# Designing a nanobody against a Halieaceae Sel1 repeat protein

The target is a Sel1 repeat family protein from Halieaceae, possibly just one domain of it.

Target sequence: MKITTELSQGIRAFNKRHYEEAFRLLEPLAEAGELRAQLILARLYYAGNGVEKSDSRYHYWLQKSADSGDKSSRARVKKLHRQGKLS

Starting nanobody, numbered sequentially along the chain: QVQLVESGGGLVQPGGSLRLSCAASGSTSSINSMGWYRQAPGKQRELVAHISVDDITVYADSVKGRFTISRDNAKNTVYLQMNSLKPEDTAVYYCNERPYYRLPSGYYGPYGADSWGQGTQVTVSS

The predicted pose of the binder on its target:
Amino acid sequence: MKITTELSQGIRAFNKRHYEEAFRLLEPLAEAGELRAQLILARLYYAGNGVEKSDSRYHYWLQKSADSGDKSSRARVKKLHRQGKLS
Amino acid sequence: QVQLVESGGGLVQPGGSLRLSCAASGSTSSINSMGWYRQAPGKQRELVAHISVDDITVYADSVKGRFTISRDNAKNTVYLQMNSLKPEDTAVYYCNERPYYRLPSGYYGPYGADSWGQGTQVTVSS
Repeated sequence: MKITTELSQGIRAFNKRHYEEAFRLLEPLAEAGELRAQLILARLYYAGNGVEKSDSRYHYWLQKSADSGDKSSRARVKKLHRQGKLS
Repeated sequence: QVQLVESGGGLVQPGGSLRLSCAASGSTSSINSMGWYRQAPGKQRELVAHISVDDITVYADSVKGRFTISRDNAKNTVYLQMNSLKPEDTAVYYCNERPYYRLPSGYYGPYGADSWGQGTQVTVSS
């Protein structure tokens, strides 16, 4: 699996605030189940960085991250459910 | 609005093959990604295969080596060739389309909402 090189490039782009590049590199990896890519996509949609801001897509990737075992994402999903913000 | 029509589902014996098709019509974007997802009873919908705007393909681990996604952009159609089918592949299979537009930077950004088909049943049983 060649995920390490492409993932590193995507994370580097994100850290440099090259958000459009980060999104292009990381979106396929997030679809493939890579947790770090899923978390970054959630942040991109939450803030509207490199993509149009989208609460629905933010919630989608947050849920995928929670399903992938991220404890912080699980806690966030629970909070959103309690607030009635997840459908 | 985009309409997605799936076909090719059915009943098949273990070890068999099926080819799913999904034709997109309506206000389709010339720049899109497409994919196949599935949902078995009592389970969450899961990715099966995805083909990006750049034709990068991604597969769930459970189907790698057995399933192949492809598309014909002239027909706005995506296909899923499913070989060596197992009872665990039994599910409703959904087609997905995600539209993008070209950003000033030359990268692509998604817009609007994804489109989903109505689903086609695949049953793998003796």

All structures and binding changes here come from a prediction model's assessment of each variant's interface, not from measurement.

## Step 1: Gly112Gln + Asp114Tyr

Both CDR3 residues engage the target's Arg57, Gly112 through a backbone hydrogen bond and Asp114 through a salt bridge. Replacing them is predicted to weaken binding, so the starting nanobody remains the working design.

The model cannot place this variant reliably. Losing the acid opposite Arg57 is a plausible cause, but the two replacements cannot be judged separately.

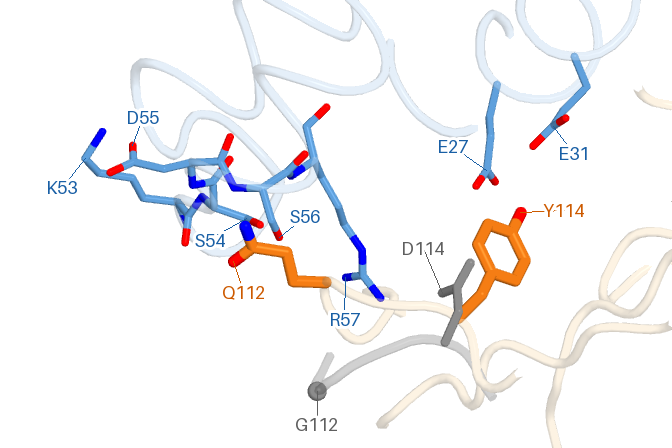
Gly112Gln + Asp114Tyr laid onto the earlier pose near the target's Arg57, with old side chains gray, new ones orange and target residues blue. Only one of the repeated predictions is pictured each time, with dashes for its possible hydrogen bonds; the text goes by what most predictions agree on, which may be fewer bonds.

## Step 2: Tyr107Met

Tyr107, in CDR3, lies against the target's Glu20, Glu21 and Arg24. The methionine variant scores below the working design and is dropped.

Its binding position is uncertain. A flexible chain may be a poor substitute for a broad ring resting on these long, charged side chains.

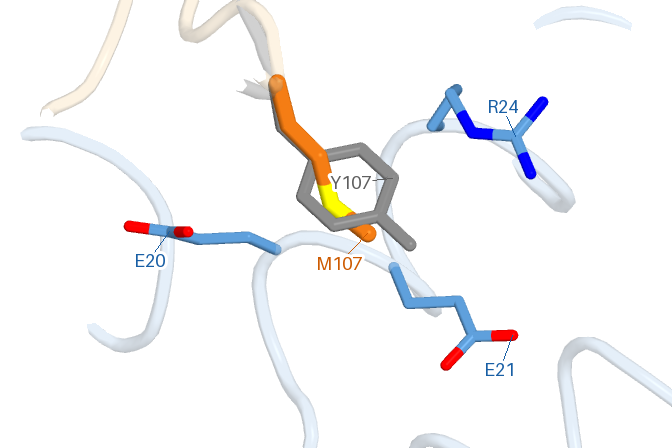
Tyr107Met beside the target's Glu20, Glu21 and Arg24.

## Step 3: Tyr107Val

The same tyrosine, resting on the same three target residues, now becomes valine. This is a predicted loss, and Tyr107 stays.

Again no dependable pose emerges. Since both a long and a short aliphatic residue fall short, hydrophobicity alone is probably insufficient here.

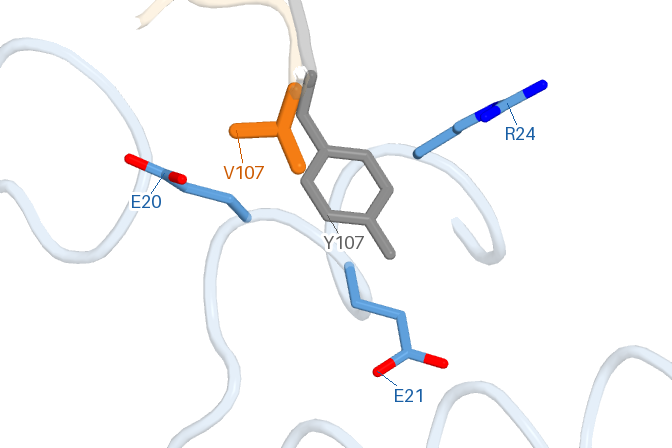
Tyr107Val laid onto the earlier pose by the target's Glu20, Glu21 and Arg24.

## Step 4: Arg98Leu

Arg98, in CDR3, forms salt bridges with the target's Glu27 and Glu31, while sitting near the like-charged Arg57. Leucine is predicted to destabilize the complex and is not kept.

The model is unsure how this variant docks. Any relief from repulsion by Arg57 is probably outweighed by leaving two glutamates without their positive partner.

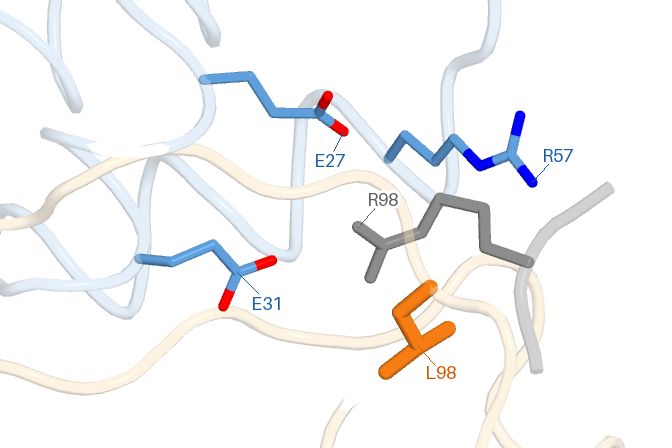
Arg98Leu laid onto the earlier pose among the target's Glu27, Glu31 and Arg57.

## Step 5: Arg98Asn

Asparagine takes the place of the arginine that bridges the target's Glu27 and Glu31. It scores below the working design, which keeps Arg98.

The pose is again unresolved. Asparagine can donate hydrogen bonds, but it is short and neutral, suggesting that this site needs charge and reach as well as polarity.

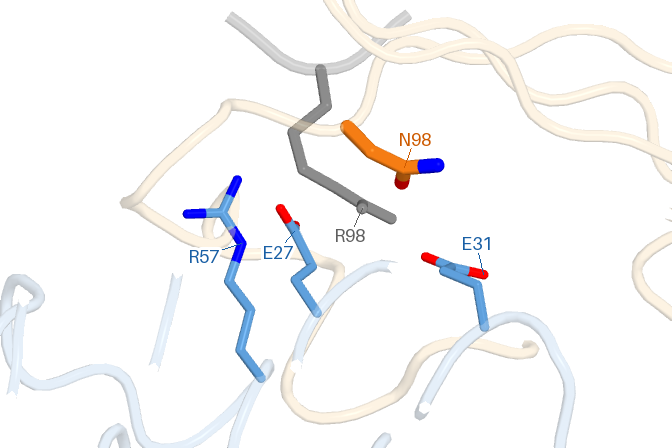
Arg98Asn laid onto the earlier pose, with the target's Glu27, Glu31 and Arg57.

## Step 6: Ser105Gly

Ser105, in CDR3, hydrogen bonds to the target's Glu20. With glycine here, binding is predicted to weaken, so serine remains.

No trustworthy complex is available to inspect. Glycine removes the hydroxyl and adds backbone freedom, and either could unsettle the loop.

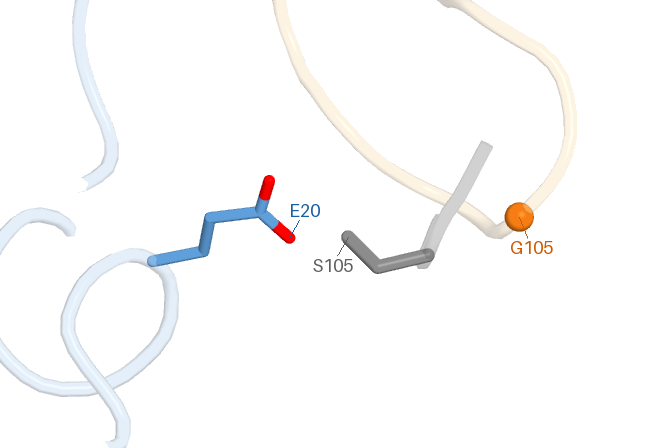
Ser105Gly laid onto the earlier pose next to the target's Glu20.

## Step 7: Gly112Lys

Gly112, whose backbone hydrogen bonds to the target's Arg57, is replaced on its own. Lysine is predicted to stabilize the complex, and this variant becomes the working design.

Lys112 only grazes the target's Ser56, but the nanobody shifts. In CDR2, His50 gains a hydrogen bond to the target's Glu27, and both His50 and Ser52 settle against Pro28. In CDR3, Tyr100 loses its contacts with Glu27, and Leu103 leaves Glu20. The lysine's own contact does not explain the gain, which may come from the rearrangement.

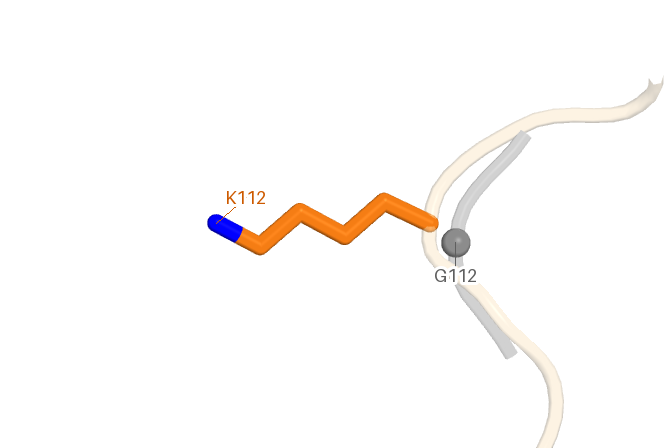
Gly112Lys with the old binder laid onto the new pose, where no target residue is close enough to be drawn.

## Step 8: Tyr101Pro + Tyr107Phe

In the shifted pose, these CDR3 tyrosines meet a target loop: Tyr101 hydrogen bonds to Glu52, and Tyr107 rests on Asn49, Gly50 and Val51. The pair of replacements gives a predicted loss and is discarded.

The docking is uncertain. Proline removes the hydrogen-bonding side chain and constrains the backbone, while phenylalanine removes only a hydroxyl. Proline looks more disruptive, but neither is tested alone.

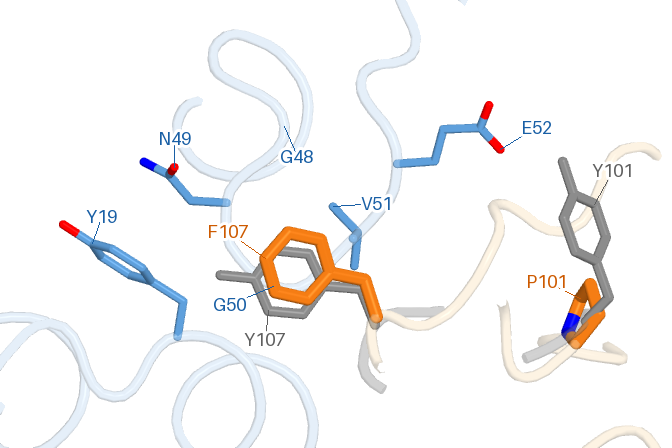
Tyr101Pro + Tyr107Phe by the target's Tyr19 and its loop from Gly48 to Glu52.

## Step 9: Asp54Tyr + Arg102Asn

Asp54, in CDR2, forms a salt bridge with the target's Arg24. Arg102, in CDR3, forms one with Glu20 and also lies near Arg24. This variant scores far below the working design, so both original residues stay.

The model finds no convincing placement. Removing two charge pairs at once probably costs more than easing the repulsion between arginines returns, though each replacement's share is unknown.

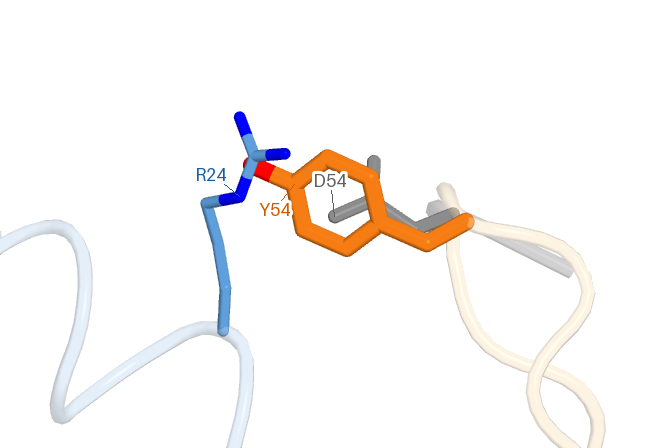
Asp54Tyr laid onto the earlier pose opposite the target's Arg24.

## Step 10: Tyr108Gln

Tyr108, in CDR3, presses against the target's Phe23 and Arg24, and its backbone hydrogen bonds to the backbone of Gly50 and Glu52. Glutamine is predicted to weaken binding sharply and is set aside.

Its pose cannot be pinned down. Glutamine could in principle make the same backbone bonds, so the likely loss is the ring, whose packing may hold the backbone in position.

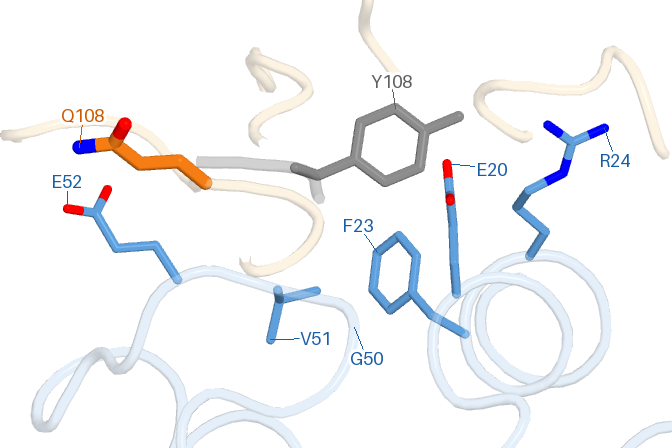
Tyr108Gln laid onto the earlier pose near the target's Phe23, Arg24, Gly50 and Glu52.

## Step 11: Arg98Pro

Arg98 still bridges the target's Glu27 and Glu31, and now also leans on Arg57. Proline brings a large predicted loss, leaving the working design unchanged.

No reliable pose results. Like leucine and asparagine, proline cannot supply the positive charge, and it may also distort the base of CDR3.

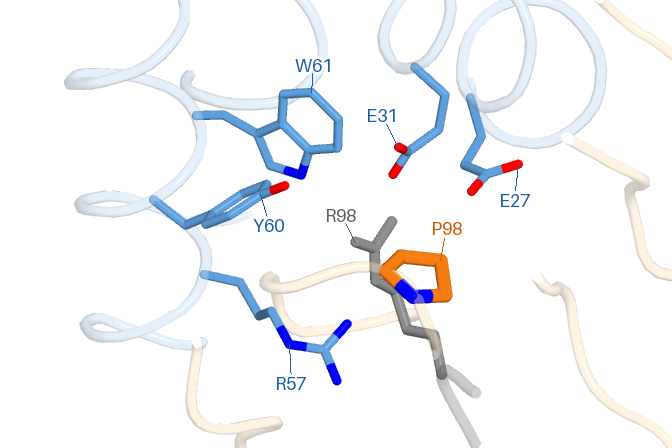
Arg98Pro laid onto the earlier pose among the target's Glu27, Glu31, Arg57, Tyr60 and Trp61.

## Step 12: Pro110Tyr

Pro110, in CDR3, touches the target's Tyr45 and Arg57. Tyrosine is predicted to strengthen binding and joins Lys112 in the working design.

Tyr110 both lies against Arg57 and hydrogen bonds to it. An aromatic ring suits arginine's flat, positive end, which may explain the gain. It comes despite the loss of the Tyr45 contact, of framework Leu47's packing on the target's Glu31, and of the backbone bond from the binder's Tyr111 to Arg57.

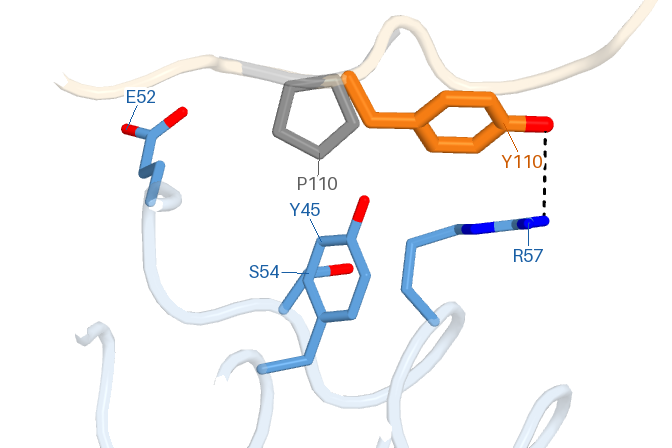
Pro110Tyr with the target's Tyr45, Glu52, Ser54 and Arg57.

## Step 13: Val58Ile

Val58, in CDR2, sits on the target's Pro28 and Ala32. Isoleucine scores below the working design, so valine is retained.

Ile58 keeps both contacts and also reaches the target's Met1. The contacts do not explain the loss, though they show that touching more of the target need not help.

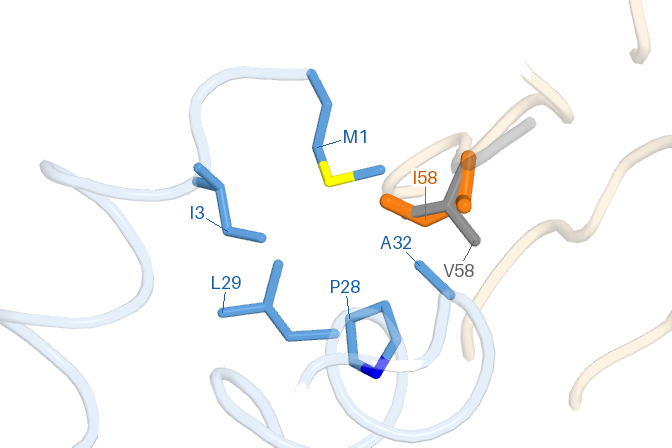
Val58Ile near the target's Met1, Ile3, Pro28, Leu29 and Ala32.

## Step 14: Ser105Ile + Gly106Leu

These CDR3 neighbors only brush the target's Glu20 in the working design. Together, the replacements are predicted to destabilize the complex severely, and neither is carried forward.

The nanobody adopts a different pose, in which neither new side chain holds a consistent target contact. Two bulky residues may disrupt a turn that suits small ones, but their effects cannot be separated.

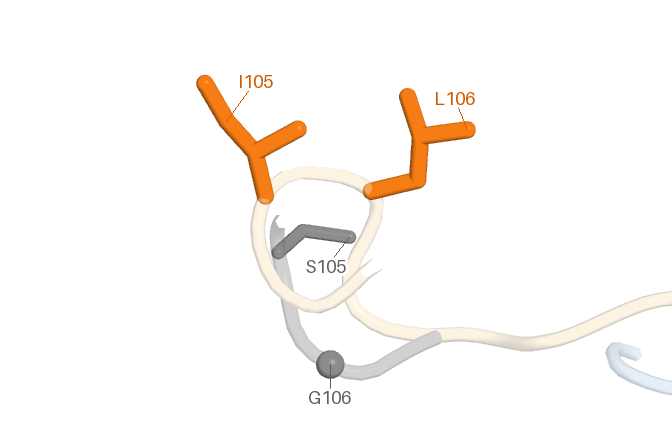
Ser105Ile + Gly106Leu with the old binder laid onto the new pose, where no target residue is near enough to be drawn.

## Step 15: Tyr110Lys

Tyr110 packs against the target's Arg57 and hydrogen bonds to it. Lysine scores far below the working design, and tyrosine stays.

Lys110 still touches Arg57, but the hydrogen bond is gone and two positive charges now sit together. Repulsion and the missing ring probably account for the drop.

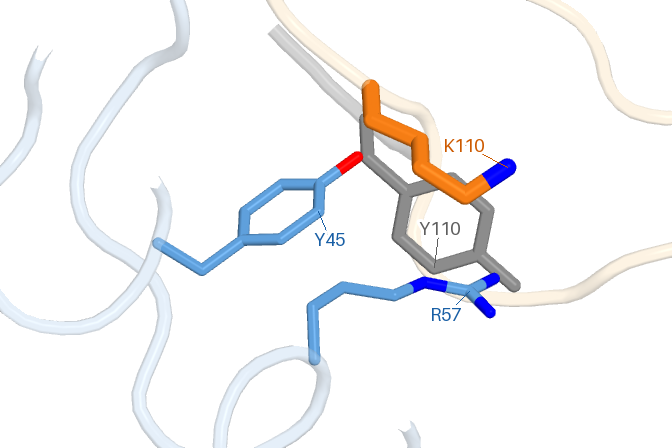
Tyr110Lys beside the target's Tyr45 and Arg57.

## Step 16: His50Tyr + Ile56Leu

In CDR2, His50 hydrogen bonds to the target's Glu27 and touches Pro28 and Glu31, while Ile56 rests on Pro28. The pair yields a predicted gain, and both enter the working design.

Tyr50 keeps histidine's contacts and adds packing on Glu27, and Leu56 extends to the target's Leu25. Elsewhere, Ser33 in CDR1 gains a hydrogen bond to Glu27, Tyr100 recovers its own, and Leu47 returns to Glu31. Fuller coverage of this helical patch is the likely benefit, though neither replacement can be credited alone.

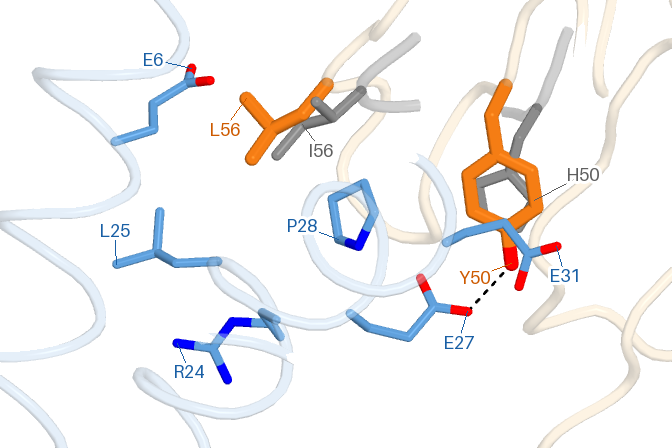
His50Tyr + Ile56Leu near the target's Arg24, Leu25, Glu27, Pro28 and Glu31.

## The resulting design

The best design carries His50Tyr + Ile56Leu + Pro110Tyr + Gly112Lys. It scores far above the starting nanobody, although its predicted interface is only moderately confident.

Final sequence: QVQLVESGGGLVQPGGSLRLSCAASGSTSSINSMGWYRQAPGKQRELVAYISVDDLTVYADSVKGRFTISRDNAKNTVYLQMNSLKPEDTAVYYCNERPYYRLPSGYYGYYKADSWGQGTQVTVSS

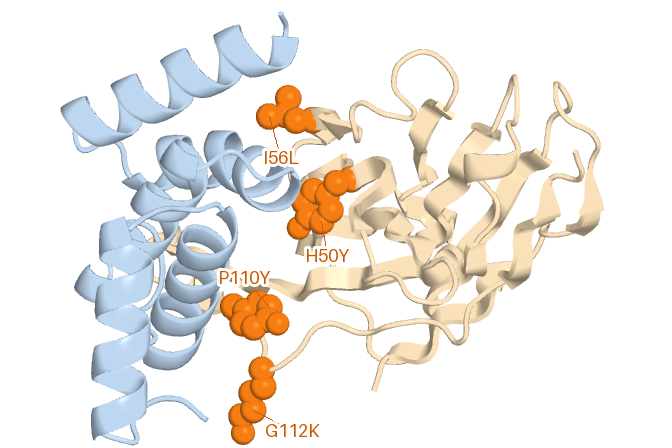
The whole final complex, with the target pale blue, the binder pale orange and side chains that differ from the start as orange spheres.

## What this target wants from a binder

The predictions favor a positive charge and hydrogen bond donors around the target's Glu27 and Glu31. The binder's Arg98 bridges both, with Ser33, Tyr50 and Tyr100 bonding to Glu27 and framework Tyr37 to Glu31. Beside them, the target's Leu25, Pro28 and Ala32 offer a nonpolar patch, covered by Tyr50, Leu56 and Val58. Valine is preferred to isoleucine at 58.

The target's arginines are best met by acids or aromatic rings: Asp54 and Tyr108 at Arg24, and Tyr110 at Arg57. Along the target's loop from Asn49 to Glu52, the modelled interface relies on the binder's Tyr101, Tyr107 and the backbone of Tyr108. Lysine is favored over glycine at 112, apparently for its effect on the pose.

The predictions argue against neutralizing Arg98, removing the rings at 107 or 108, or putting lysine at 110. They also disfavor glycine at 105, bulky residues at 105 and 106 together, and giving up Asp54 and Arg102 at once.